Reading a nanobody interface with a Methanimicrococcus DUF5640 protein

The starting design is a 124-residue nanobody (VHH) set against a DUF5640 domain-containing protein from Methanimicrococcus, possibly just one domain of it.

Target: MFSGCLGNSITGTWKSDDSSATITINKDGTYVASMGVVELKGDWVEDGDNYAFYFQGAKIGSAAFEDKKLRVTLGSGLLNISGTFTKQ

Starting nanobody: DVQLVESGGGLVQPGGSLRLSCAYSGSDLFIHSHDWYRQAPGKERELVAGIPHSVWSAADSTNYADSVKGRFTISRDSAKNTVYLQMNSLKPEDTAVYYCNASYPRAMGMMLYWGQGTQVTVSS

Here is the predicted structure of the unmutated complex.
Amino acid sequence: MFSGCLGNSITGTWKSDDSSATITINKDGTYVASMGVVELKGDWVEDGDNYAFYFQGAKIGSAAFEDKKLRVTLGSGLLNISGTFTKQ
Amino acid sequence: DVQLVESGGGLVQPGGSLRLSCAYSGSDLFIHSHDWYRQAPGKERELVAGIPHSVWSAADSTNYADSVKGRFTISRDSAKNTVYLQMNSLKPEDTAVYYCNASYPRAMGMMLYWGQGTQVTVSS
């Protein structure tokens, strides 16, 4: 029914180039970031040319496209999955 | 229970520096990771920097929001039970109440304890 954006789309499952981390970004505005058995769930929104990730009402990360890849800064002292991600 | 007390805030000119301190006390301190968050007037609270528990992580596990990378540095002095946030090259948009947070391992990595906050104002 609806066509996607002509540019890059952030929705989908993204895998870290350097670790076992994954981020699944859903069209309903939610995301699940995981590494091993640890998961972190929250909400995402567009933020200008970038994207913002939230956990428990606080912004904990951001992302921007870098060519076809996603450069992600997302983490806290307990879980840090920052890095470059490739869409699966 | 964990208690956190932030200090070191103040008024500073653009381009200036401040060092925030977060003194922590309570039980199970050796397993807590720490984060700095900030909240500007009319804005949502946002993560600024995080430092994992020193026993199980390398120094390259510290992390920063894109807006502060290269300007802010988080560090821990476990002998003094204190986490620091060194803020250099401060900009007016860094004006906010800064909060220290401590958390410990759970199934989801939960934020658990907050301090009272310390005000940082960057203004000419």
């Amino acid at each position: 029914m609806f066509s996607g954006c002509l540019g890059n789309s952030i929705t989908g499952t993204w895998k870290s180039d350097d670790s076992s981390a994954t981020i699944t970004i859903n069209k309903d505005g939610t995301y699940v970031a995981s590494m091993g058995v640890v998961e972190l769930k929250g909400d995402w929104v567009e933020d200008g040319d970038n994207y913002a990730f939230y956990f428990q009402g606080a912004k904990i990360g951001s992302a921007a496209f870098e060519d076809k890849k996603l450069r992600v800064t997302l983490g806290s002292g307990l879980l840090n999955i920052s890095g470059t991600f490739t869409k699966q | 229970d964990v208690q956190l007390v932030e200090s070191g805030g103040g008024l500073v000119q653009p381009g200036g520096s401040l060092r925030l301190s977060c003194a922590y006390s309570g039980s199970d301190l050796f397993i807590h990771s720490h984060d700095w968050y900030r909240q500007a007037p009319g804005k949502e609270r946002e993560l600024v920097a995080g430092i994992p528990h020193s026993v199980w992580s390398a120094a390259d596990s510290t992390n920063y929001a894109d807006s502060v990378k290269g300007r802010f540095t988080i560090s821990r002095d476990s002998a003094k039970n204190t986490v620091y946030l060194q803020m250099n090259s401060l900009k007016p948009e860094d004006t906010a109440v800064y909060y220290c947070n401590a958390s410990y391992p759970r199934a989801m990595g939960m934020m658990l304890y907050w301090g009272q906050g310390t005000q940082v104002t960057v203004s000419s």

All structures and outcomes here are computed, so treat them as likely but untested. Numbering runs sequentially along each chain, not by an antibody scheme. Residues belong to the nanobody unless labelled as the target's.

The framework lies along a target strand: R45 and L47 form backbone hydrogen bonds with target K59, Y37 rests on target A58 and I60, and E44 bonds to target Y54. At a neighbouring target loop, S33 and D35 in CDR1 bond to the backbone of target G77, framework N63 bonds to that of target S76, and P105 in CDR3 leans on target L78. Each variant is compared with the baseline, the best design so far.

1. Flagging P52I+S103T+Y104H: probably looser than the baseline in the model. P52 in CDR2 only grazes target G77, as S103 and Y104 in CDR3 do target L78. The variant has no reliable pose, and such faint contacts don't explain the loss.

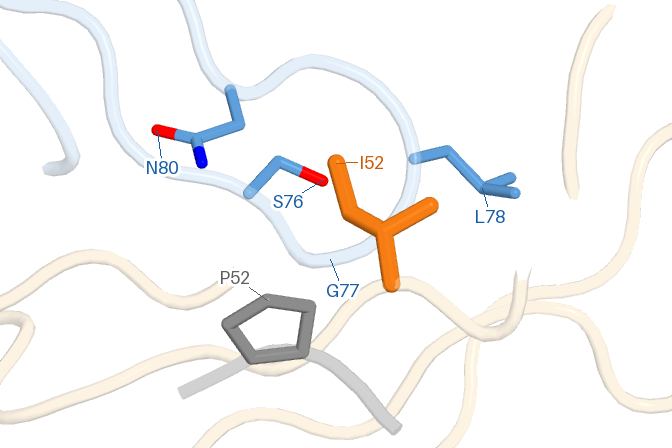
P52I near target S76, G77, L78 and N80, with old side chains gray, new ones orange and target residues blue throughout the close-ups. Only one of the repeated predictions is pictured each time, with dashes for its possible hydrogen bonds; the text counts only contacts that most of the models share.

2. Once S33A+L112G is in the sequence, predicted affinity is higher. A33 gives up serine's hydrogen bond but stays against target G77 and L78. In CDR3, L112 has no lasting contact, whereas G112 bonds through its backbone to target Q56, perhaps helped by glycine's flexibility. H32 and A59 also gain packing on target L78 and L79 respectively. Both mutations enter the baseline.

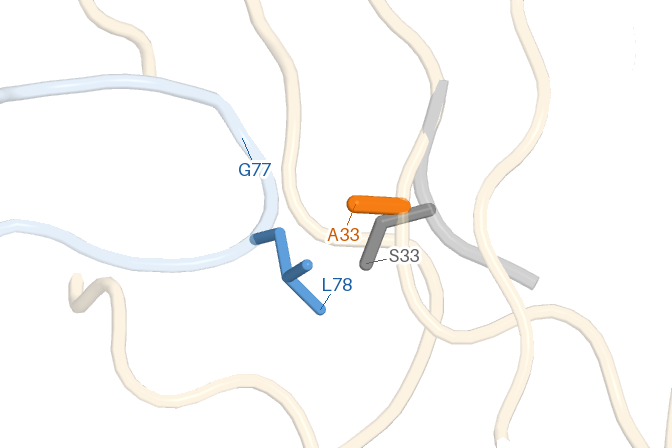
S33A beside target G77 and L78, with the old binder laid onto the new pose.

3. Expected effect on affinity, G50R+S103R: strongly detrimental. G50 in CDR2 skims target S76 and G77, and S103 now sits against target L78. No dependable pose emerges, plausibly because long, charged arginines fit poorly against this uncharged loop.

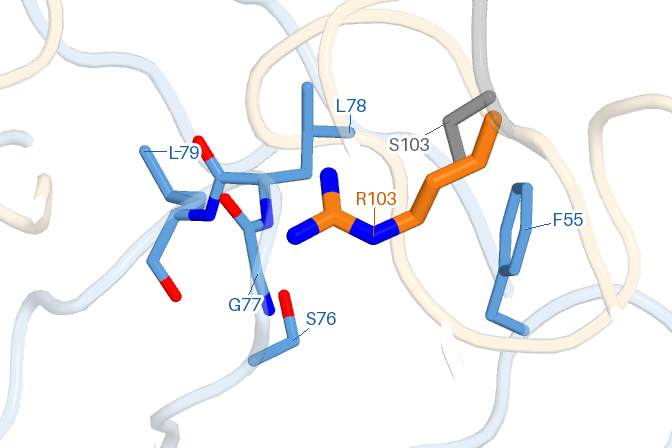
S103R overlaid on the earlier pose, near target F55 and S76 through L79.

4. Predicted affinity class for P52K+A58S+G109D: severely compromised. In the baseline, A58 in CDR2 nestles against target M35, V38 and L79, with backbone bonds to target L78 and N80. P52 brushes target G77, and G109 in CDR3 brushes target E39. The variant's placement is uncertain. Lysine may crowd the loop, or aspartate may repel target E39.

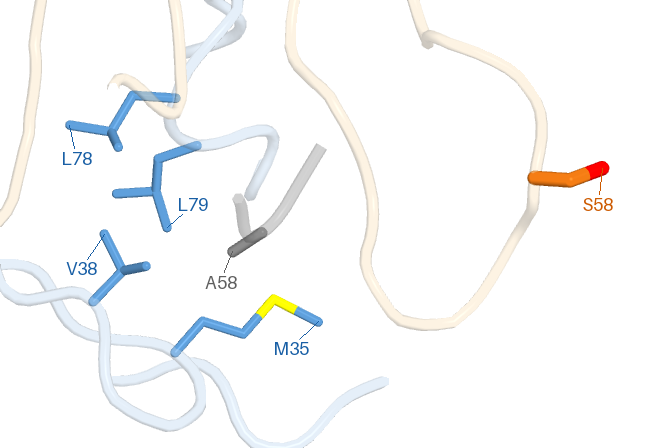
A58S overlaid on the earlier pose, near target M35, V38, L78 and L79.

5. Bottom line on S57I+A58F: much poorer predicted binding. Isoleucine lacks a hydroxyl to replace the bonds from S57, in CDR2, to the backbone of target G77 and L78. Phenylalanine may overfill the space A58 occupies. Without a trustworthy pose, neither can be singled out.

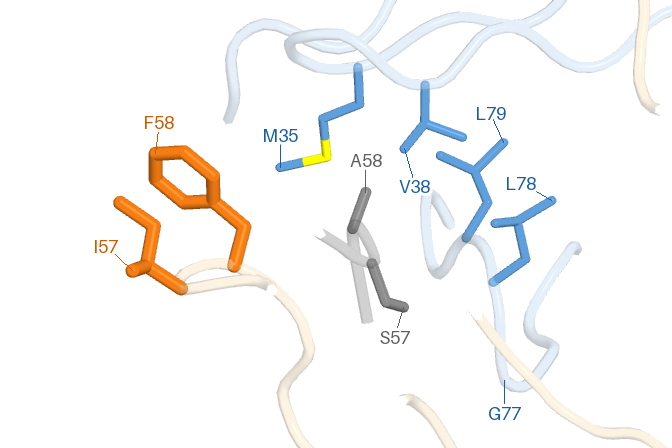
S57I+A58F overlaid on the earlier pose, near target M35, V38 and G77 through L79.

6. Modelled affinity after S57A+S103L stands above the baseline's. A57 trades serine's hydrogen bonds for packing on target L78, so those bonds are evidently dispensable. Position 103 shifts from target L78 to target F55, an aromatic partner well suited to leucine. S61 also gains a bond to the backbone of target G77. Both mutations are kept.

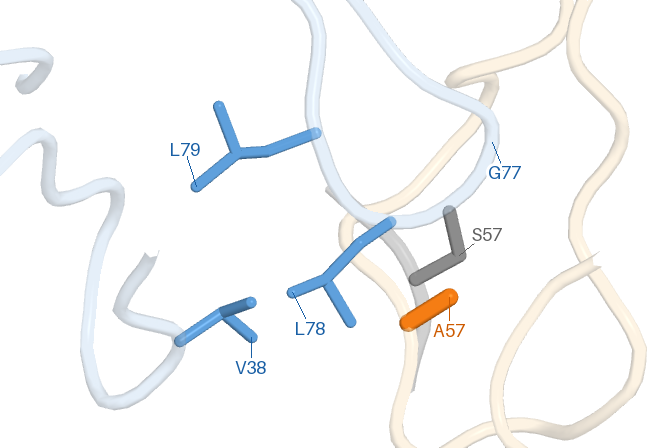
S57A with target V38, G77, L78 and L79.

7. Flagging D35L+A57Y+M111Y: probably far looser than the baseline in the model. D35 touches target S76 and bonds to the backbone of target G77, a bond leucine's side chain cannot make. Tyrosines replace the small A57 against target L78 and CDR3's M111 at the edge of target Q56. No clear pose results, perhaps from lost bonding or added bulk.

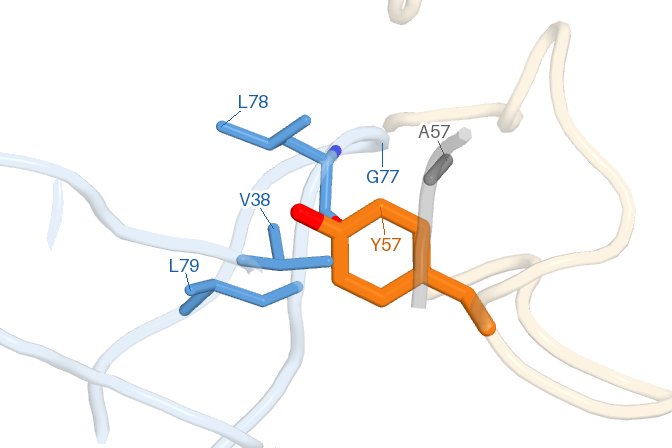
A57Y overlaid on the earlier pose, near target V38 and G77 through L79.

8. Once G50E+I51M+P52R is in the sequence, expected affinity is much lower. All three original CDR2 residues lie just within reach of target G77, and the variant cannot be placed reliably. Their light contact may reflect a tight space with no room for long, charged side chains.

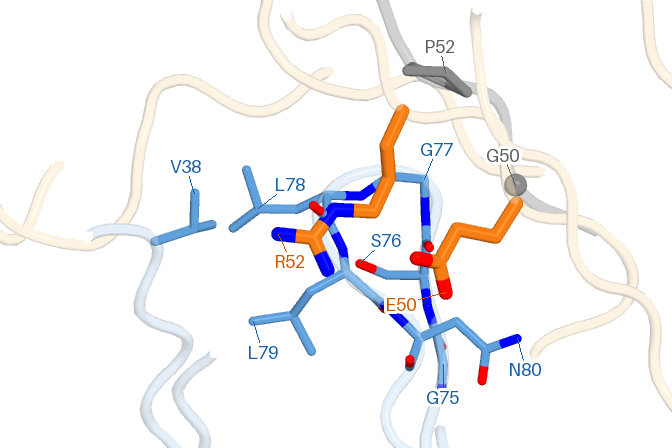
G50E+P52R overlaid on the earlier pose, near target V38 and G75 through N80.

9. Predicted effect on affinity, D35L+G112K: strongly detrimental. D35's bond to target G77 is again given up. Lysine could in principle keep G112's backbone bond to target Q56, but may not adopt the same shape. The pose is unresolved, leaving both mutations suspect.

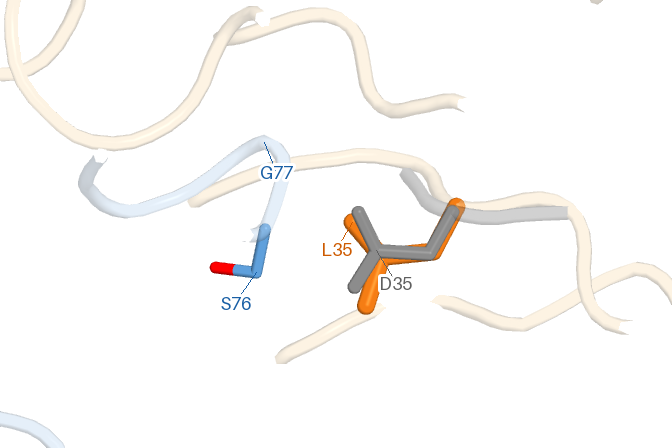
D35L overlaid on the earlier pose, near target S76 and G77.

10. Modelled affinity class for G50D+P52S: severely compromised. These are modest side chains beside target S76 and G77, yet no convincing pose appears. Burying aspartate's charge or losing proline's rigidity could be responsible.

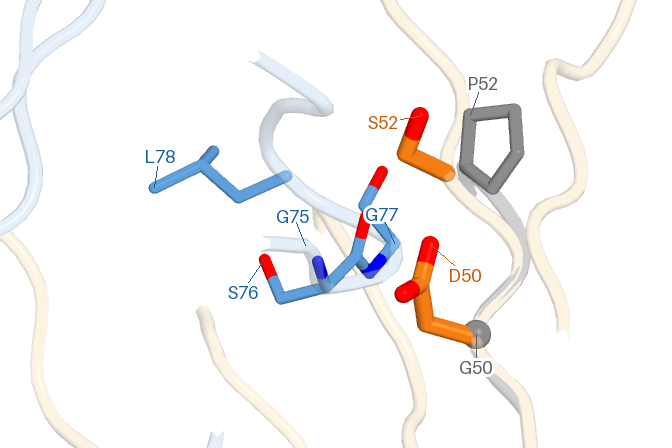
G50D+P52S overlaid on the earlier pose, near target G75 through L78.

11. Bottom line on A58S+M111E: predicted binding essentially unaffected. S58 keeps alanine's backbone bond to target L78 and its packing on target L79. E111, like methionine, only skirts target Q56. Serine seems small enough for position 58, which points to the other mutations in variant 4. The baseline stays.

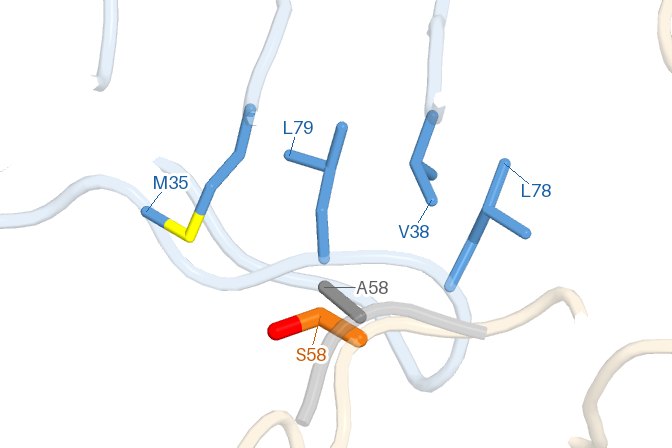
A58S with target M35, V38, L78 and L79.

12. Expected affinity after D35E+P52E+A58G stands far below the baseline's. There is no secure pose to inspect. E35 retains the charge but may overshoot target G77, E52 brings another charge to that loop, and G58 lacks the methyl group available to pack on target L79.

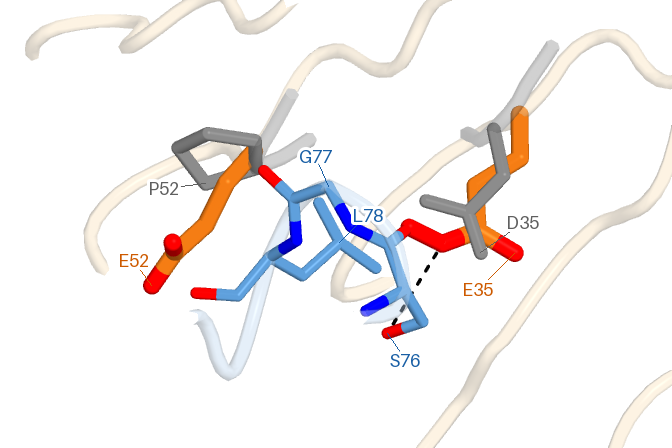
D35E+P52E near target S76, G77 and L78.

13. Flagging A58R+L103W: probably far looser than the baseline in the model. W103 keeps leucine's contact with target F55 and adds target L78, but R58 loses alanine's hold on target L78 and L79. The bonds from S61 to target G77 and from G112 to target Q56 also disappear. Arginine looks too big, though tryptophan may contribute to the disruption.

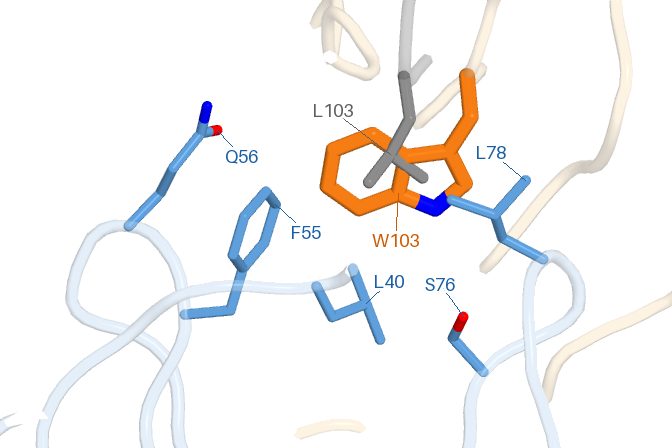
L103W with target L40, F55, Q56, S76 and L78.

14. Once M111Q+G112K is in the sequence, predicted affinity is much lower. Both positions face target Q56, M111 loosely and G112 through its backbone bond. The variant finds no reliable pose. Since position 111 tolerates glutamate and G112K also appears in variant 9, lysine is the likelier cause.

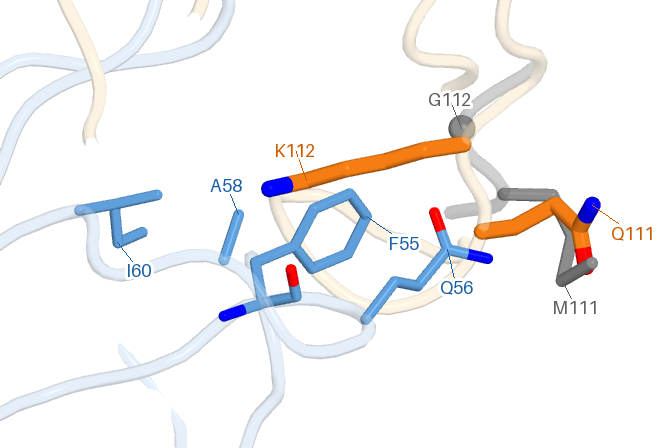
M111Q+G112K overlaid on the earlier pose, near target F55, Q56, A58 and I60.

15. Expected effect on affinity, D35E+L103A: strongly detrimental. Glutamate lengthens the side chain that bonds to target G77, while alanine probably falls short of target F55, which L103 reaches. Either could account for the lack of a credible pose.

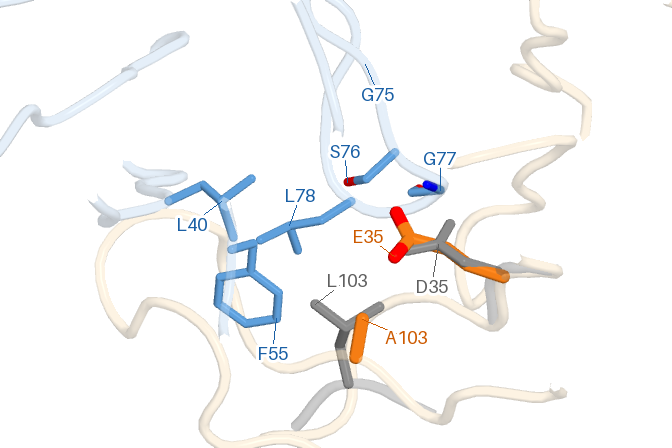
D35E+L103A overlaid on the earlier pose, near target L40, F55 and G75 through L78.

16. Predicted affinity class for A33S+G50K+P52V: severely compromised. A33, against target G77 and L78, reverts to a serine that the starting pose accommodates. Suspicion for the unresolved pose therefore falls more on K50 and V52, which may crowd target G77.

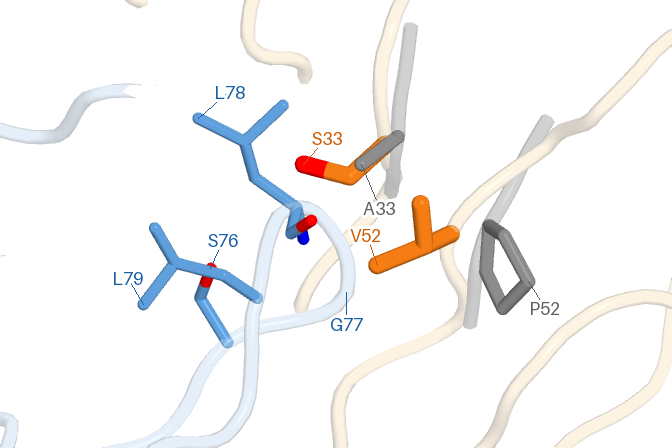
A33S+P52V overlaid on the earlier pose, near target S76 through L79.

17. Bottom line on P52S+A58K: much poorer predicted binding. S52 brushes target G77 just as proline does, but K58 loses alanine's contacts with target L78 and L79. Nearby, A57 and S61 lose their grip on the same loop. The resemblance to R58 suggests that a long, positive side chain dislodges this part of CDR2.

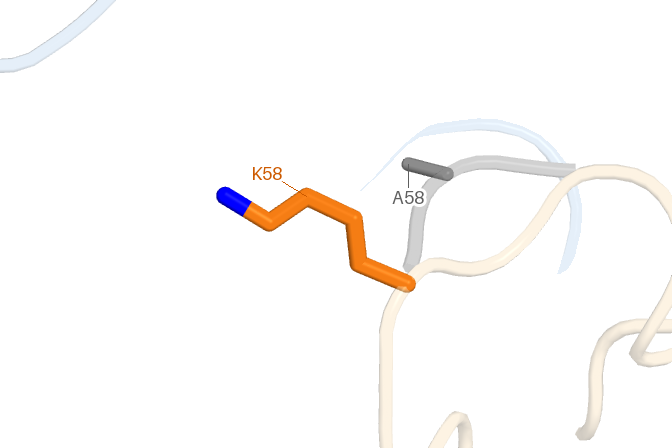
A58K with the old binder laid onto the new pose and no target residue close enough to draw.

18. Modelled affinity after P105I+G109L+M111D stands far above the baseline's. In the baseline, P105 and G109 have no lasting contact and M111 only grazes target Q56. Now I105 presses on target V38 and L78, L109 lies against target E39 and K41, probably along their carbon stems, and D111 bonds to target Q56. M108 also gains a backbone bond with target E39, suggesting that CDR3 settles along that strand. All three are kept, with their separate shares unknown.

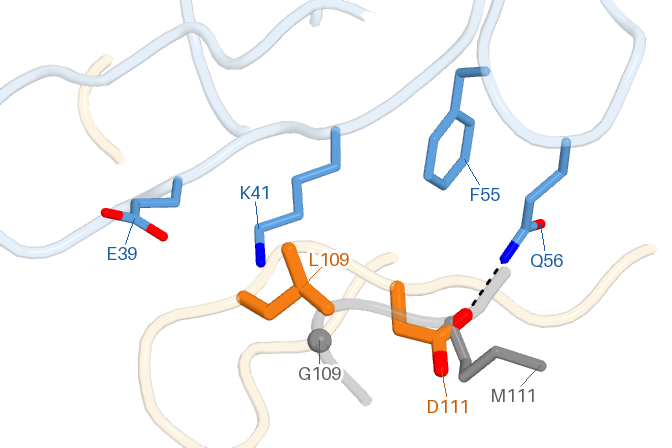
G109L+M111D with target E39, K41, F55 and Q56.

The best design overall is variant 18, which carries S33A+S57A+S103L+P105I+G109L+M111D+L112G. It has a confidently modelled interface and is predicted to bind far better than the start.

Final nanobody: DVQLVESGGGLVQPGGSLRLSCAYSGSDLFIHAHDWYRQAPGKERELVAGIPHSVWAAADSTNYADSVKGRFTISRDSAKNTVYLQMNSLKPEDTAVYYCNALYIRAMLMDGYWGQGTQVTVSS

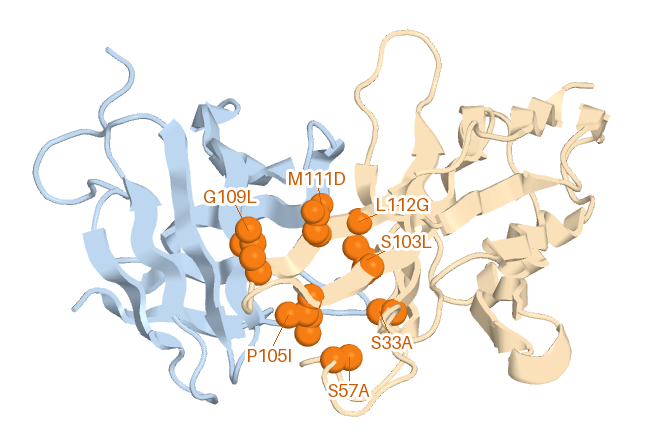
The final complex, with the target pale blue, the binder pale orange and side chains that differ from the start as orange spheres.

For this target, the predictions favor small residues against its G75–N80 loop: A33, A57 and alanine or serine at 58, with G50, P52 and the hydrogen-bonding D35 retained. They favor aliphatic side chains in CDR3, with L103, I105 and M110 covering the hydrophobic patch of target V38, L40, F55 and L78, and L109 over target E39 and K41. Polar anchors complete the interface: D111 and W114 to target Q56, E44 to target Y54, and backbone bonds from R45 and L47 to target K59 and from M108 and M110 to target E39.

The predictions disfavor charge at 50, large side chains at 57 or 58, replacing D35 or P52, and lysine in place of G112. Every mutation was tried in combination, so these preferences are inferences from the overall pattern.